# Reading a nanobody interface on a DNA-packaging protein

The nanobody covers a mostly helical surface of a DNA-packaging protein from Bacillota, where small and nonpolar side chains lie among charged ones. All structures and outcomes here are computed, so experiments could tell a different story.

Target: MMLELVRKALRVDGPDHDEEIQGLIAAARADLALSGVALEKAQSDDDPLIERAIITYCRAEFDYADQATDKLRQSYEMLKRHLTLSEEYRGGSS

Starting nanobody: QVQLVETGGGLVQPGGSLRLSCTASGFLSEFDVLTWYRQAPGKQRELVAVIYGARNKPNYTDSVRGRFTISRDNTKNMVYLQMNSLKPEDTAVYYCNVFEDGSWGQGTQVTVSS

Predicted structure:
Amino acid sequence: MMLELVRKALRVDGPDHDEEIQGLIAAARADLALSGVALEKAQSDDDPLIERAIITYCRAEFDYADQATDKLRQSYEMLKRHLTLSEEYRGGSS
Amino acid sequence: QVQLVETGGGLVQPGGSLRLSCTASGFLSEFDVLTWYRQAPGKQRELVAVIYGARNKPNYTDSVRGRFTISRDNTKNMVYLQMNSLKPEDTAVYYCNVFEDGSWGQGTQVTVSS
């Protein structure tokens, strides 16, 4: 489940941050969709590249005061660009 | 589940402006991802703008970037879409929603025509 994957990646124990983490997950999916990833793919729970993008976004945004934040944002942007250029992940052109 | 009601649509000339409002009937969390979609006749509903409430980081589809501004007022349970430099291709029914969790309302019609 995406929430559990993100908790683990953020090294967060228990449910105290679940509402914030779920918000960040949703924000990542919405950003992917706005950028041209098919909504169906952006909302996938079983695609490894989508999982990687969401985790990277959440790591960047959960503790945005960290010095690693800029690198994580760059990694997210690179993953997003890769997804938007891939025919498997692009939304329909209508 | 939060119900959202859209208002503020209308008929406007190209180059004009409109401000859409979205009123929530229930509580909006600071962590809710708030969206505007639009649906032109014969087309699929498309995501237009997103605001992430906890961080206030709005984003937009390319066709409206620089012209539309999404915002929220947590004290009034409201979401707004300021639409400037309107074009005929912006003609659509506009819908506000919470990403992945909301129900679709009736929307508000925006028509850009001379």
């Amino acid at each position: 489940m995406m929430l559990e994957l993100v908790r683990k990646a953020l090294r967060v124990d228990g449910p105290d941050h679940d509402e914030e983490i779920q918000g960040l997950i949703a924000a990542a999916r919405a950003d992917l969709a706005l950028s041209g990833v098919a909504l169906e793919k952006a909302q996938s729970d079983d695609d490894p590249l989508i999982e990687r993008a969401i985790i990277t976004y959440c790591r960047a945004e959960f503790d945005y005061a960290d010095q690693a934040t800029d690198k994580l944002r760059q990694s997210y942007e690179m993953l997003k660009r890769h997804l938007t250029l891939s025919e498997e992940y692009r939304g329909g052109s209508s | 589940q939060v119900q959202l009601v859209e208002t503020g649509g209308g008929l406007v000339q190209p180059g004009g402006s409109l401000r859409l409002s979205c009123t929530a009937s229930g509580f909006l969390s600071e962590f809710d991802v708030l969206t505007w979609y639009r649906q032109a006749p014969g087309k699929q509903r498309e995501l237009v703008a997103v605001i992430y409430g906890a961080r206030n980081k709005p984003n937009y589809t390319d066709s409206v970037r620089g012209r539309f501004t999404i915002s929220r007022d947590n004290t009034k349970n409201m979401v707004y879409l300021q639409m400037n430099s309107l074009k005929p291709e912006d003609t659509a029914v506009y819908y506000c929603n919470v990403f992945e969790d909301g129900s679709w309302g009736q929307g508000t019609q925006v028509t850009v025509s001379s």

Numbering runs sequentially along each chain, without an antibody scheme. Each step makes replacements in the template, the best binder so far.

## Phenylalanine 31 to tyrosine, phenylalanine 99 to isoleucine

Does this pair improve predicted binding?

Result: No, it declines. In CDR1, Tyr31 still rests against target Glu19 and Glu20. In CDR3, Phe99 covers target Ala26, Arg29, Ala30 and Leu39, whereas isoleucine only grazes the alanines. Binder Glu100 also loses its salt bridge to Arg29.

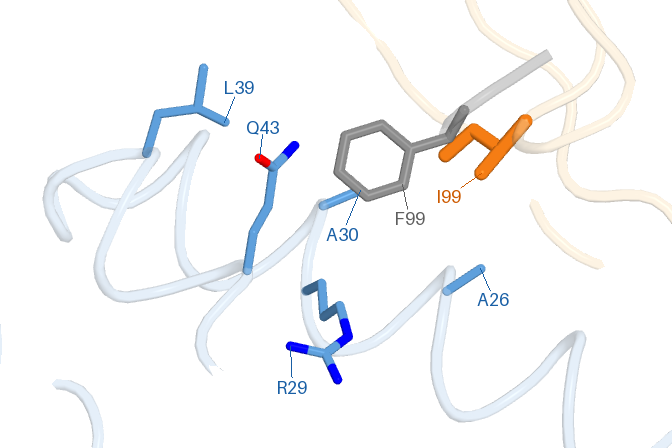
Phenylalanine 99 to isoleucine near target Ala26, Arg29, Ala30 and Leu39, with the old side chain gray, the new orange and target residues blue. Here and below, any dashes link polar atoms that lie close in one sampled model; some don't hold up in repeat predictions, and the text doesn't count them.

## Valine 50 to phenylalanine

Should I worry about this replacement?

Result: No, it should enhance binding, and it enters the template. This CDR2 position keeps target Ala30 and Leu34 and adds Ala27 and Asp31, probably because a ring fills the space above the alanines. Binder Tyr52 gains a hydrogen bond to target Glu20's backbone, while binder Asn59 loses its contacts.

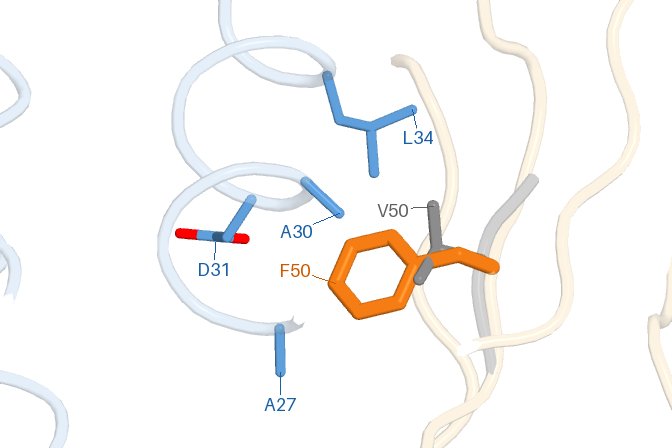
Valine 50 to phenylalanine beside target Ala27, Ala30, Asp31 and Leu34.

## Phenylalanine 99 to tyrosine

With only this difference, would predicted binding stay the same?

Result: No, it would decrease. The ring keeps target Ala26, Arg29 and Ala30 but loses Leu39, whose nonpolar side chain may suit the added hydroxyl poorly.

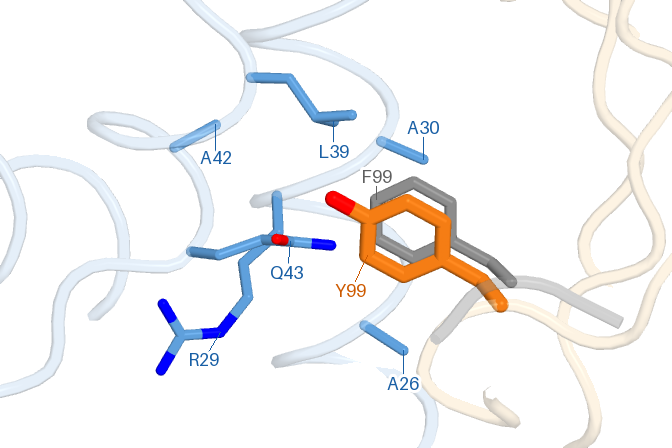
Phenylalanine 99 to tyrosine beside target Ala26, Arg29, Ala30 and Leu39.

## Phenylalanine 31 to valine, glutamate 100 to methionine

Should I prioritize this pair?

Result: No, predicted binding falls sharply. The smaller Val31 keeps target Glu19 but loses Glu20. Met100 lies against target Arg29 and Gln43 without glutamate's salt bridge. Either change could be responsible.

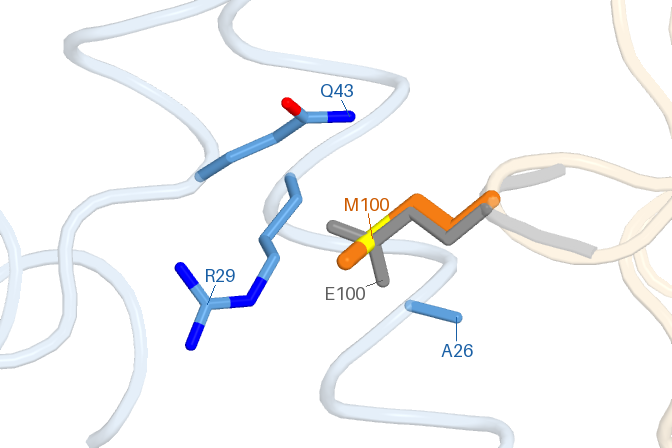
Glutamate 100 to methionine near target Ala26, Arg29 and Gln43.

## Arginine 55 to proline, phenylalanine 99 to leucine

Does this version improve on the template?

Result: No, predicted binding declines greatly, and the binder has no reliable placement. In the template, CDR2's Arg55 forms a salt bridge with target Glu20, hydrogen bonds to Glu61's backbone and touches Tyr64. Proline cannot supply those bonds, and leucine removes the ring at 99.

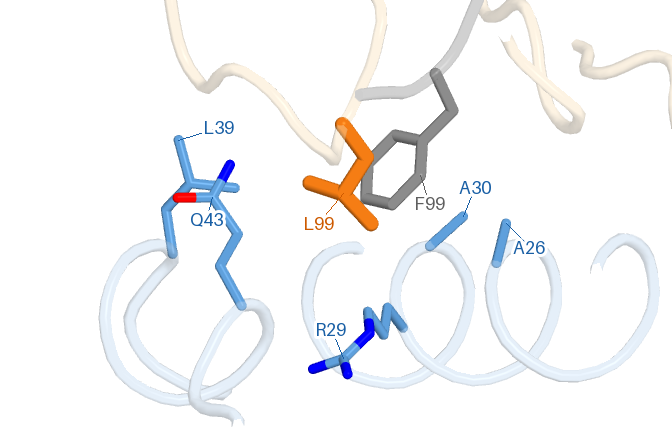
Phenylalanine 99 to leucine near target Ala26, Arg29, Ala30 and Leu39.

## Arginine 55 to phenylalanine

Is this replacement cause for concern?

Result: Yes, binding is predicted to worsen. The ring leans on target Glu61 and Tyr64 but loses arginine's salt bridge and hydrogen bond. Binder Lys57 picks up a salt bridge to Glu61, apparently too little to compensate.

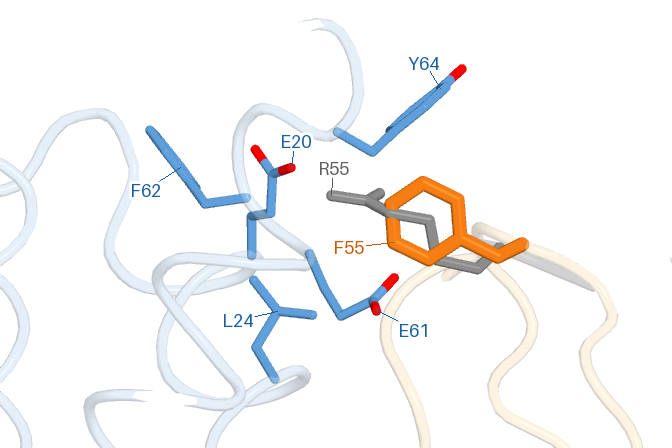
Arginine 55 to phenylalanine near target Glu20, Glu61 and Tyr64.

## Phenylalanine 50 to valine, arginine 55 to glycine

Would these changes leave predicted binding as it is?

Result: No, it would drop steeply. Val50 gives up target Ala27 and Asp31, and Gly55 makes no lasting contact. Binder Tyr52 also loses target Glu20, Gly23 and Leu24, suggesting that much of CDR2 loosens.

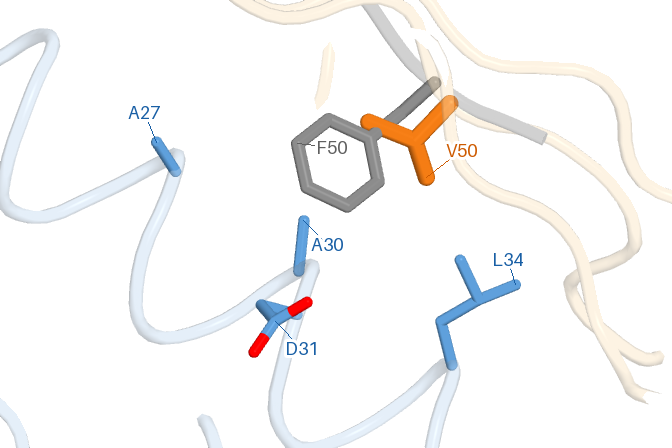
Phenylalanine 50 to valine beside target Ala27, Ala30, Asp31 and Leu34.

## Phenylalanine 50 to leucine, tyrosine 52 to valine

Is this variant worth making?

Result: No, predicted binding falls. Leu50 misses target Ala27. Val52 only brushes it, whereas tyrosine covers Gly23, Leu24 and Ala27. Binder Arg55 loses its polar bonds, though Asn59 regains contacts. Smaller side chains seem to underfill this stretch.

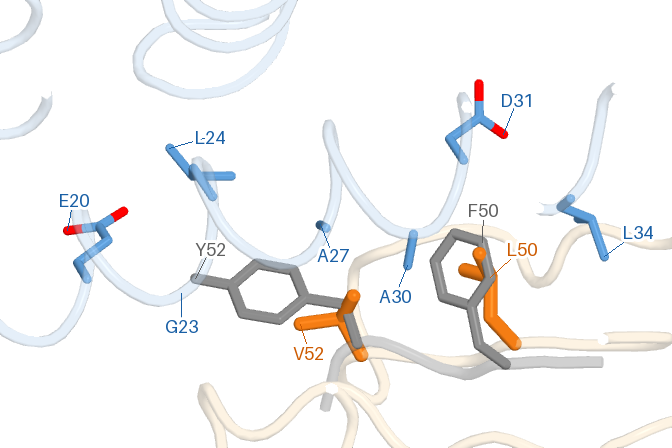
Phenylalanine 50 to leucine and tyrosine 52 to valine near target Gly23, Leu24, Ala27, Ala30 and Leu34.

## Valine 33 to isoleucine

Does predicted binding improve?

Result: No, it declines sharply. Both side chains at this CDR1 position touch target Ala26 and Ala27, but binder Phe50 now loses Ala27 and framework Leu47 loses Ala30. The extra carbon may prop a close-fitting interface apart.

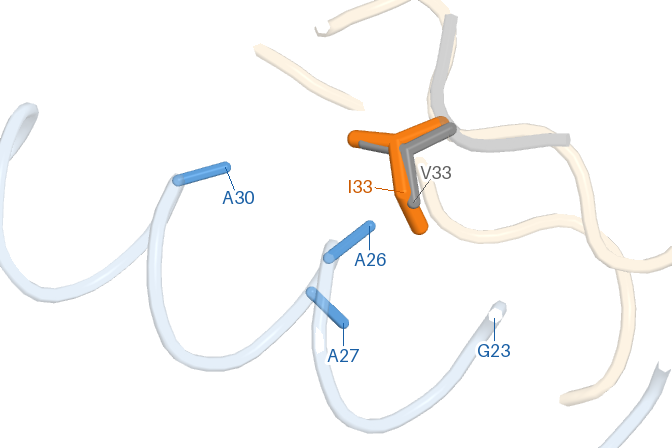
Valine 33 to isoleucine beside target Gly23, Ala26, Ala27 and Ala30.

## Valine 33 to isoleucine, phenylalanine 50 to tryptophan

Should I worry about this combination?

Result: Yes, binding is predicted to worsen greatly, and no dependable pose emerges. Both replacements add bulk where the template meets target Ala27. Ile33 already fares badly alone, so tryptophan's own effect is unknown.

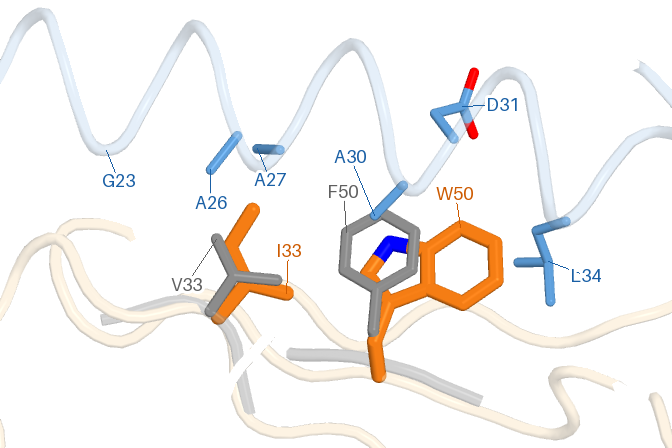
Valine 33 to isoleucine and phenylalanine 50 to tryptophan, laid onto the template's pose near target Ala26, Ala27, Ala30 and Leu34.

## Phenylalanine 50 to histidine

Would predicted binding be unchanged?

Result: No, it would decrease greatly. Histidine keeps target Ala30, Asp31 and Leu34 but misses Ala27, and binder Tyr52 loses its backbone hydrogen bond. A smaller, polar ring probably suits this largely nonpolar patch poorly.

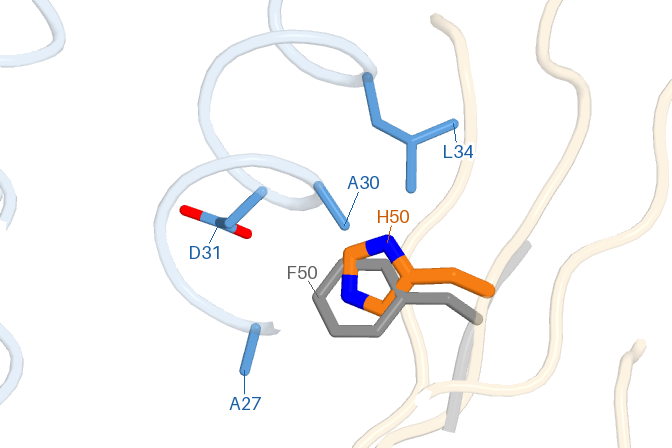
Phenylalanine 50 to histidine beside target Ala27, Ala30, Asp31 and Leu34.

## Valine 33 to aspartate, tyrosine 52 to phenylalanine

Does this pair deserve priority?

Result: No, predicted binding falls steeply, and the pose changes. Asp33 pairs with target Arg52, while binder Phe52 meets target Leu49, Arg52 and Leu79. Burying a charge against target Ala26 and Ala27 may be too costly, though this step cannot separate the replacements.

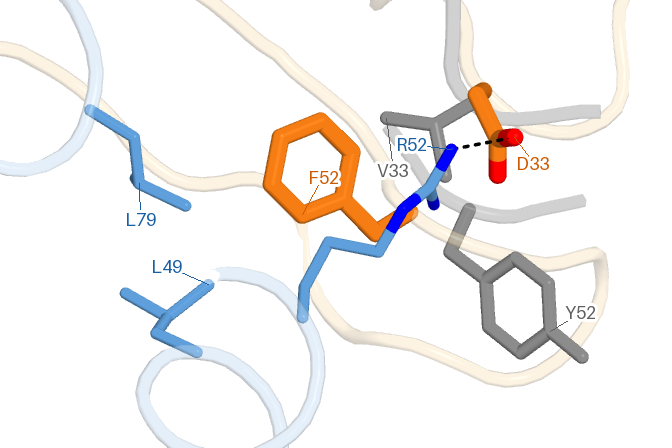
Valine 33 to aspartate and tyrosine 52 to phenylalanine, with the old binder laid onto the new pose near target Leu49, Arg52 and Leu79.

## Valine 33 to alanine

Does this version bind better in the model?

Result: No, predicted binding declines greatly, leaving the pose uncertain. Alanine may leave a gap over target Ala26 and Ala27. Since isoleucine also fares badly, the size window appears narrow.

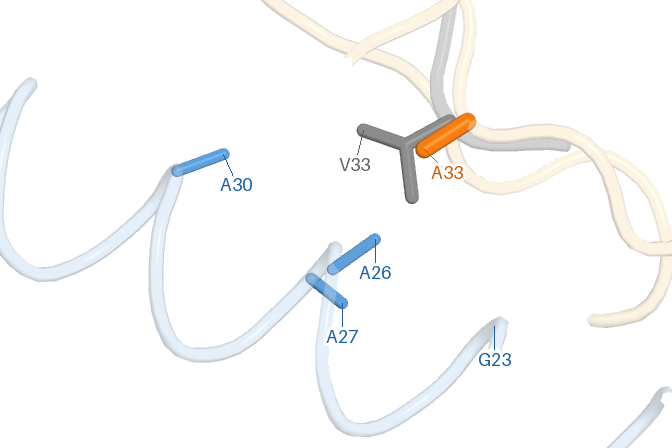
Valine 33 to alanine near target Gly23, Ala26, Ala27 and Ala30.

## Proline 58 to threonine, glutamate 100 to glutamine

Are these replacements cause for concern?

Result: No, they should enhance binding, and both join the template. Neither residue at 58 steadily touches the target, and Gln100 trades the salt bridge for faint contact with target Arg29 and Gln43. However, binder Lys57 gains a salt bridge to target Glu61, and binder Asn59 a hydrogen bond to target Asp31. Removing proline may let these neighbors settle, but neither replacement is tested alone.

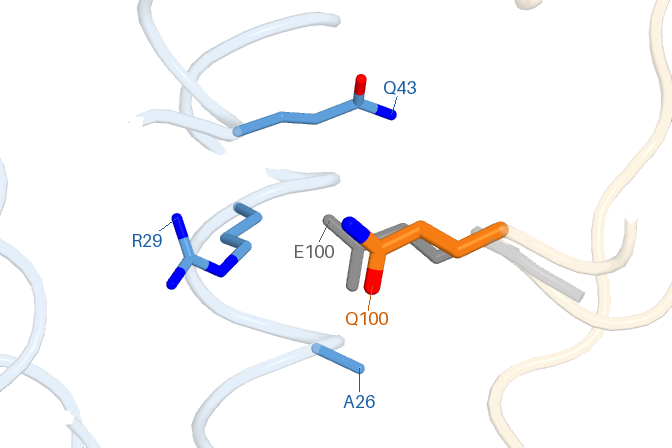
Glutamate 100 to glutamine near target Ala26, Arg29 and Gln43.

## Phenylalanine 31 to tryptophan, phenylalanine 50 to isoleucine

With these differences, would predicted binding hold steady?

Result: No, it would decrease. Trp31 keeps target Glu19 and Glu20, but Ile50 misses Ala27, and binder Tyr52 and Asn59 each lose a hydrogen bond. This resembles other smaller residues at 50, although tryptophan may contribute.

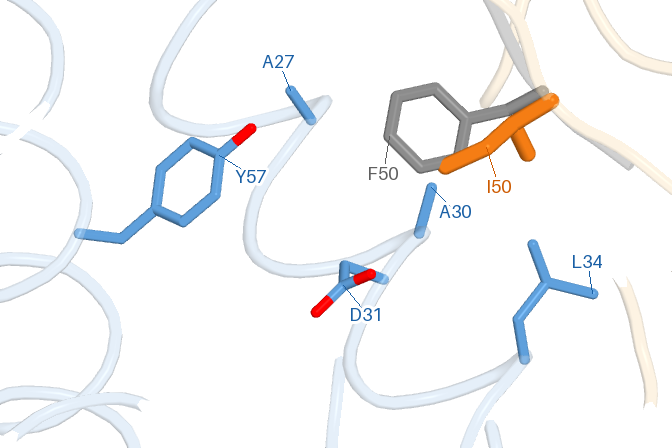
Phenylalanine 50 to isoleucine near target Ala27, Ala30, Asp31 and Leu34.

## Lysine 57 to leucine, glutamine 100 to tryptophan

Should I prioritize these replacements?

Result: There is no particular reason to; predicted binding is about the same, so the template stands. Leu57 exchanges the salt bridge for packing against target Tyr57 and Glu61, and removes a positive charge near target Arg73. These effects may cancel. Trp100 only skims target Arg29.

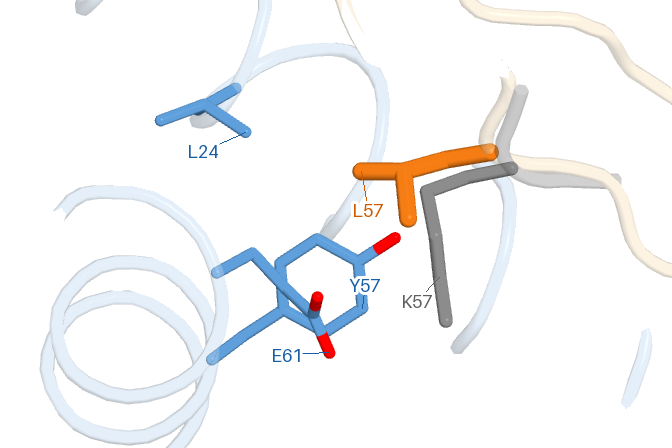
Lysine 57 to leucine near target Leu24, Tyr57 and Glu61.

## Phenylalanine 50 to valine, glutamine 100 to glutamate

Does this pair improve predicted binding?

Result: No, it declines sharply. Glu100 restores the salt bridge to target Arg29, but Val50 touches only Leu34, and binder Arg55 switches its salt bridge from target Glu20 to Glu61. The restored charge pair apparently cannot offset the lost ring.

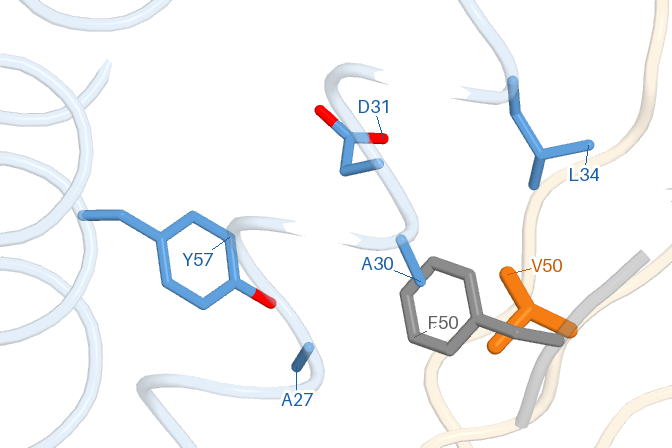
Phenylalanine 50 to valine near target Ala27, Ala30, Asp31 and Leu34.

## Arginine 55 to isoleucine, phenylalanine 99 to leucine

Should I worry about this version?

Result: Yes, binding is predicted to worsen greatly. Ile55 touches target Glu61 without arginine's polar bonds, and Leu99 keeps only target Ala26. Both losses plausibly contribute.

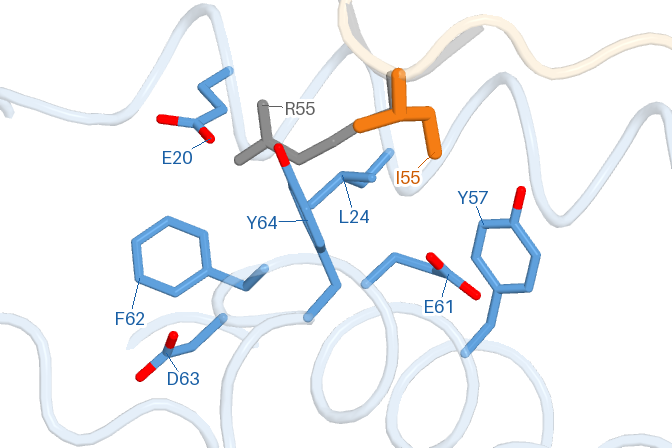
Arginine 55 to isoleucine near target Glu20, Glu61 and Tyr64.

## Tyrosine 52 to phenylalanine

If this were the only difference, would predicted binding stay the same?

Result: No, it would increase, making this the template. The ring still covers target Gly23, Leu24 and Ala27 but loses the hydrogen bond to Glu20's backbone. The contacts do not explain the gain; perhaps burying the hydroxyl costs more than its bond repays. This also points to Asp33 as the likelier problem in the earlier pairing.

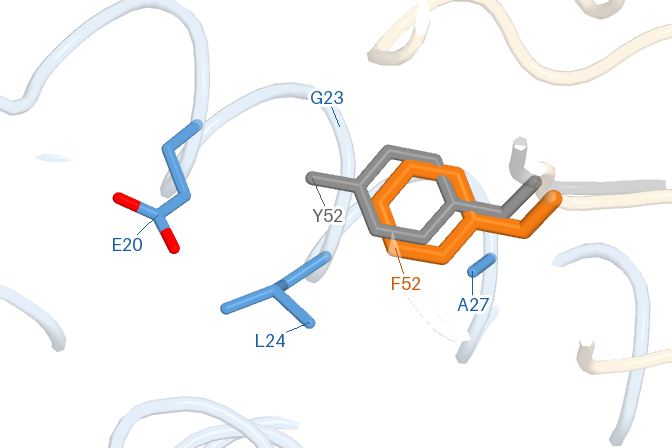
Tyrosine 52 to phenylalanine near target Glu20, Gly23, Leu24 and Ala27.

## What this target wants

The best design carries Phe50, Phe52, Thr58 and Gln100. It is predicted to bind far better than the start, with a confidently modelled interface.

Final nanobody: QVQLVETGGGLVQPGGSLRLSCTASGFLSEFDVLTWYRQAPGKQRELVAFIFGARNKTNYTDSVRGRFTISRDNTKNMVYLQMNSLKPEDTAVYYCNVFQDGSWGQGTQVTVSS

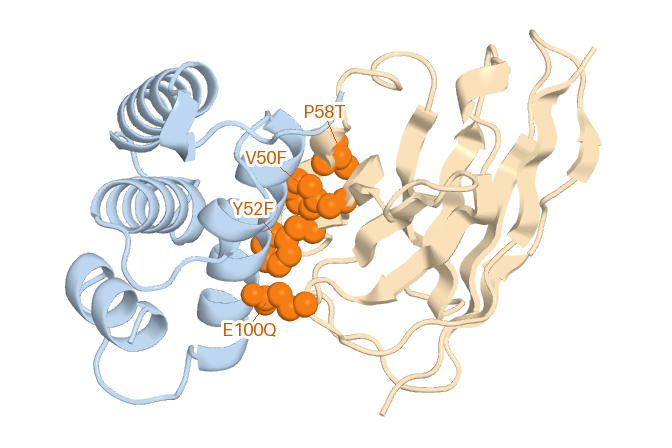
The final complex, with the target pale blue, the binder pale orange and side chains that differ from the start as orange spheres.

The predictions favor phenylalanine at binder positions 50, 52 and 99, covering the target's small and nonpolar residues from Gly23 to Leu39, with a snug valine at 33 over Ala26 and Ala27. Binder Phe31 is worth keeping against target Glu19 and Glu20, though it is never varied alone.

At the acidic edge, they favor binder Arg55, which reaches target Glu20 and the backbone of Glu61 and Phe62. Binder Asn59 adds hydrogen bonds to target Asp31 and Ser35. Thr58 and Gln100 are favored as a pair, while binder positions 57 and 100 appear more tolerant and need not form salt bridges.

The predictions argue against resizing or charging binder position 33, shrinking the rings at 50, 52 or 99, making those rings more polar, and giving up the arginine at 55.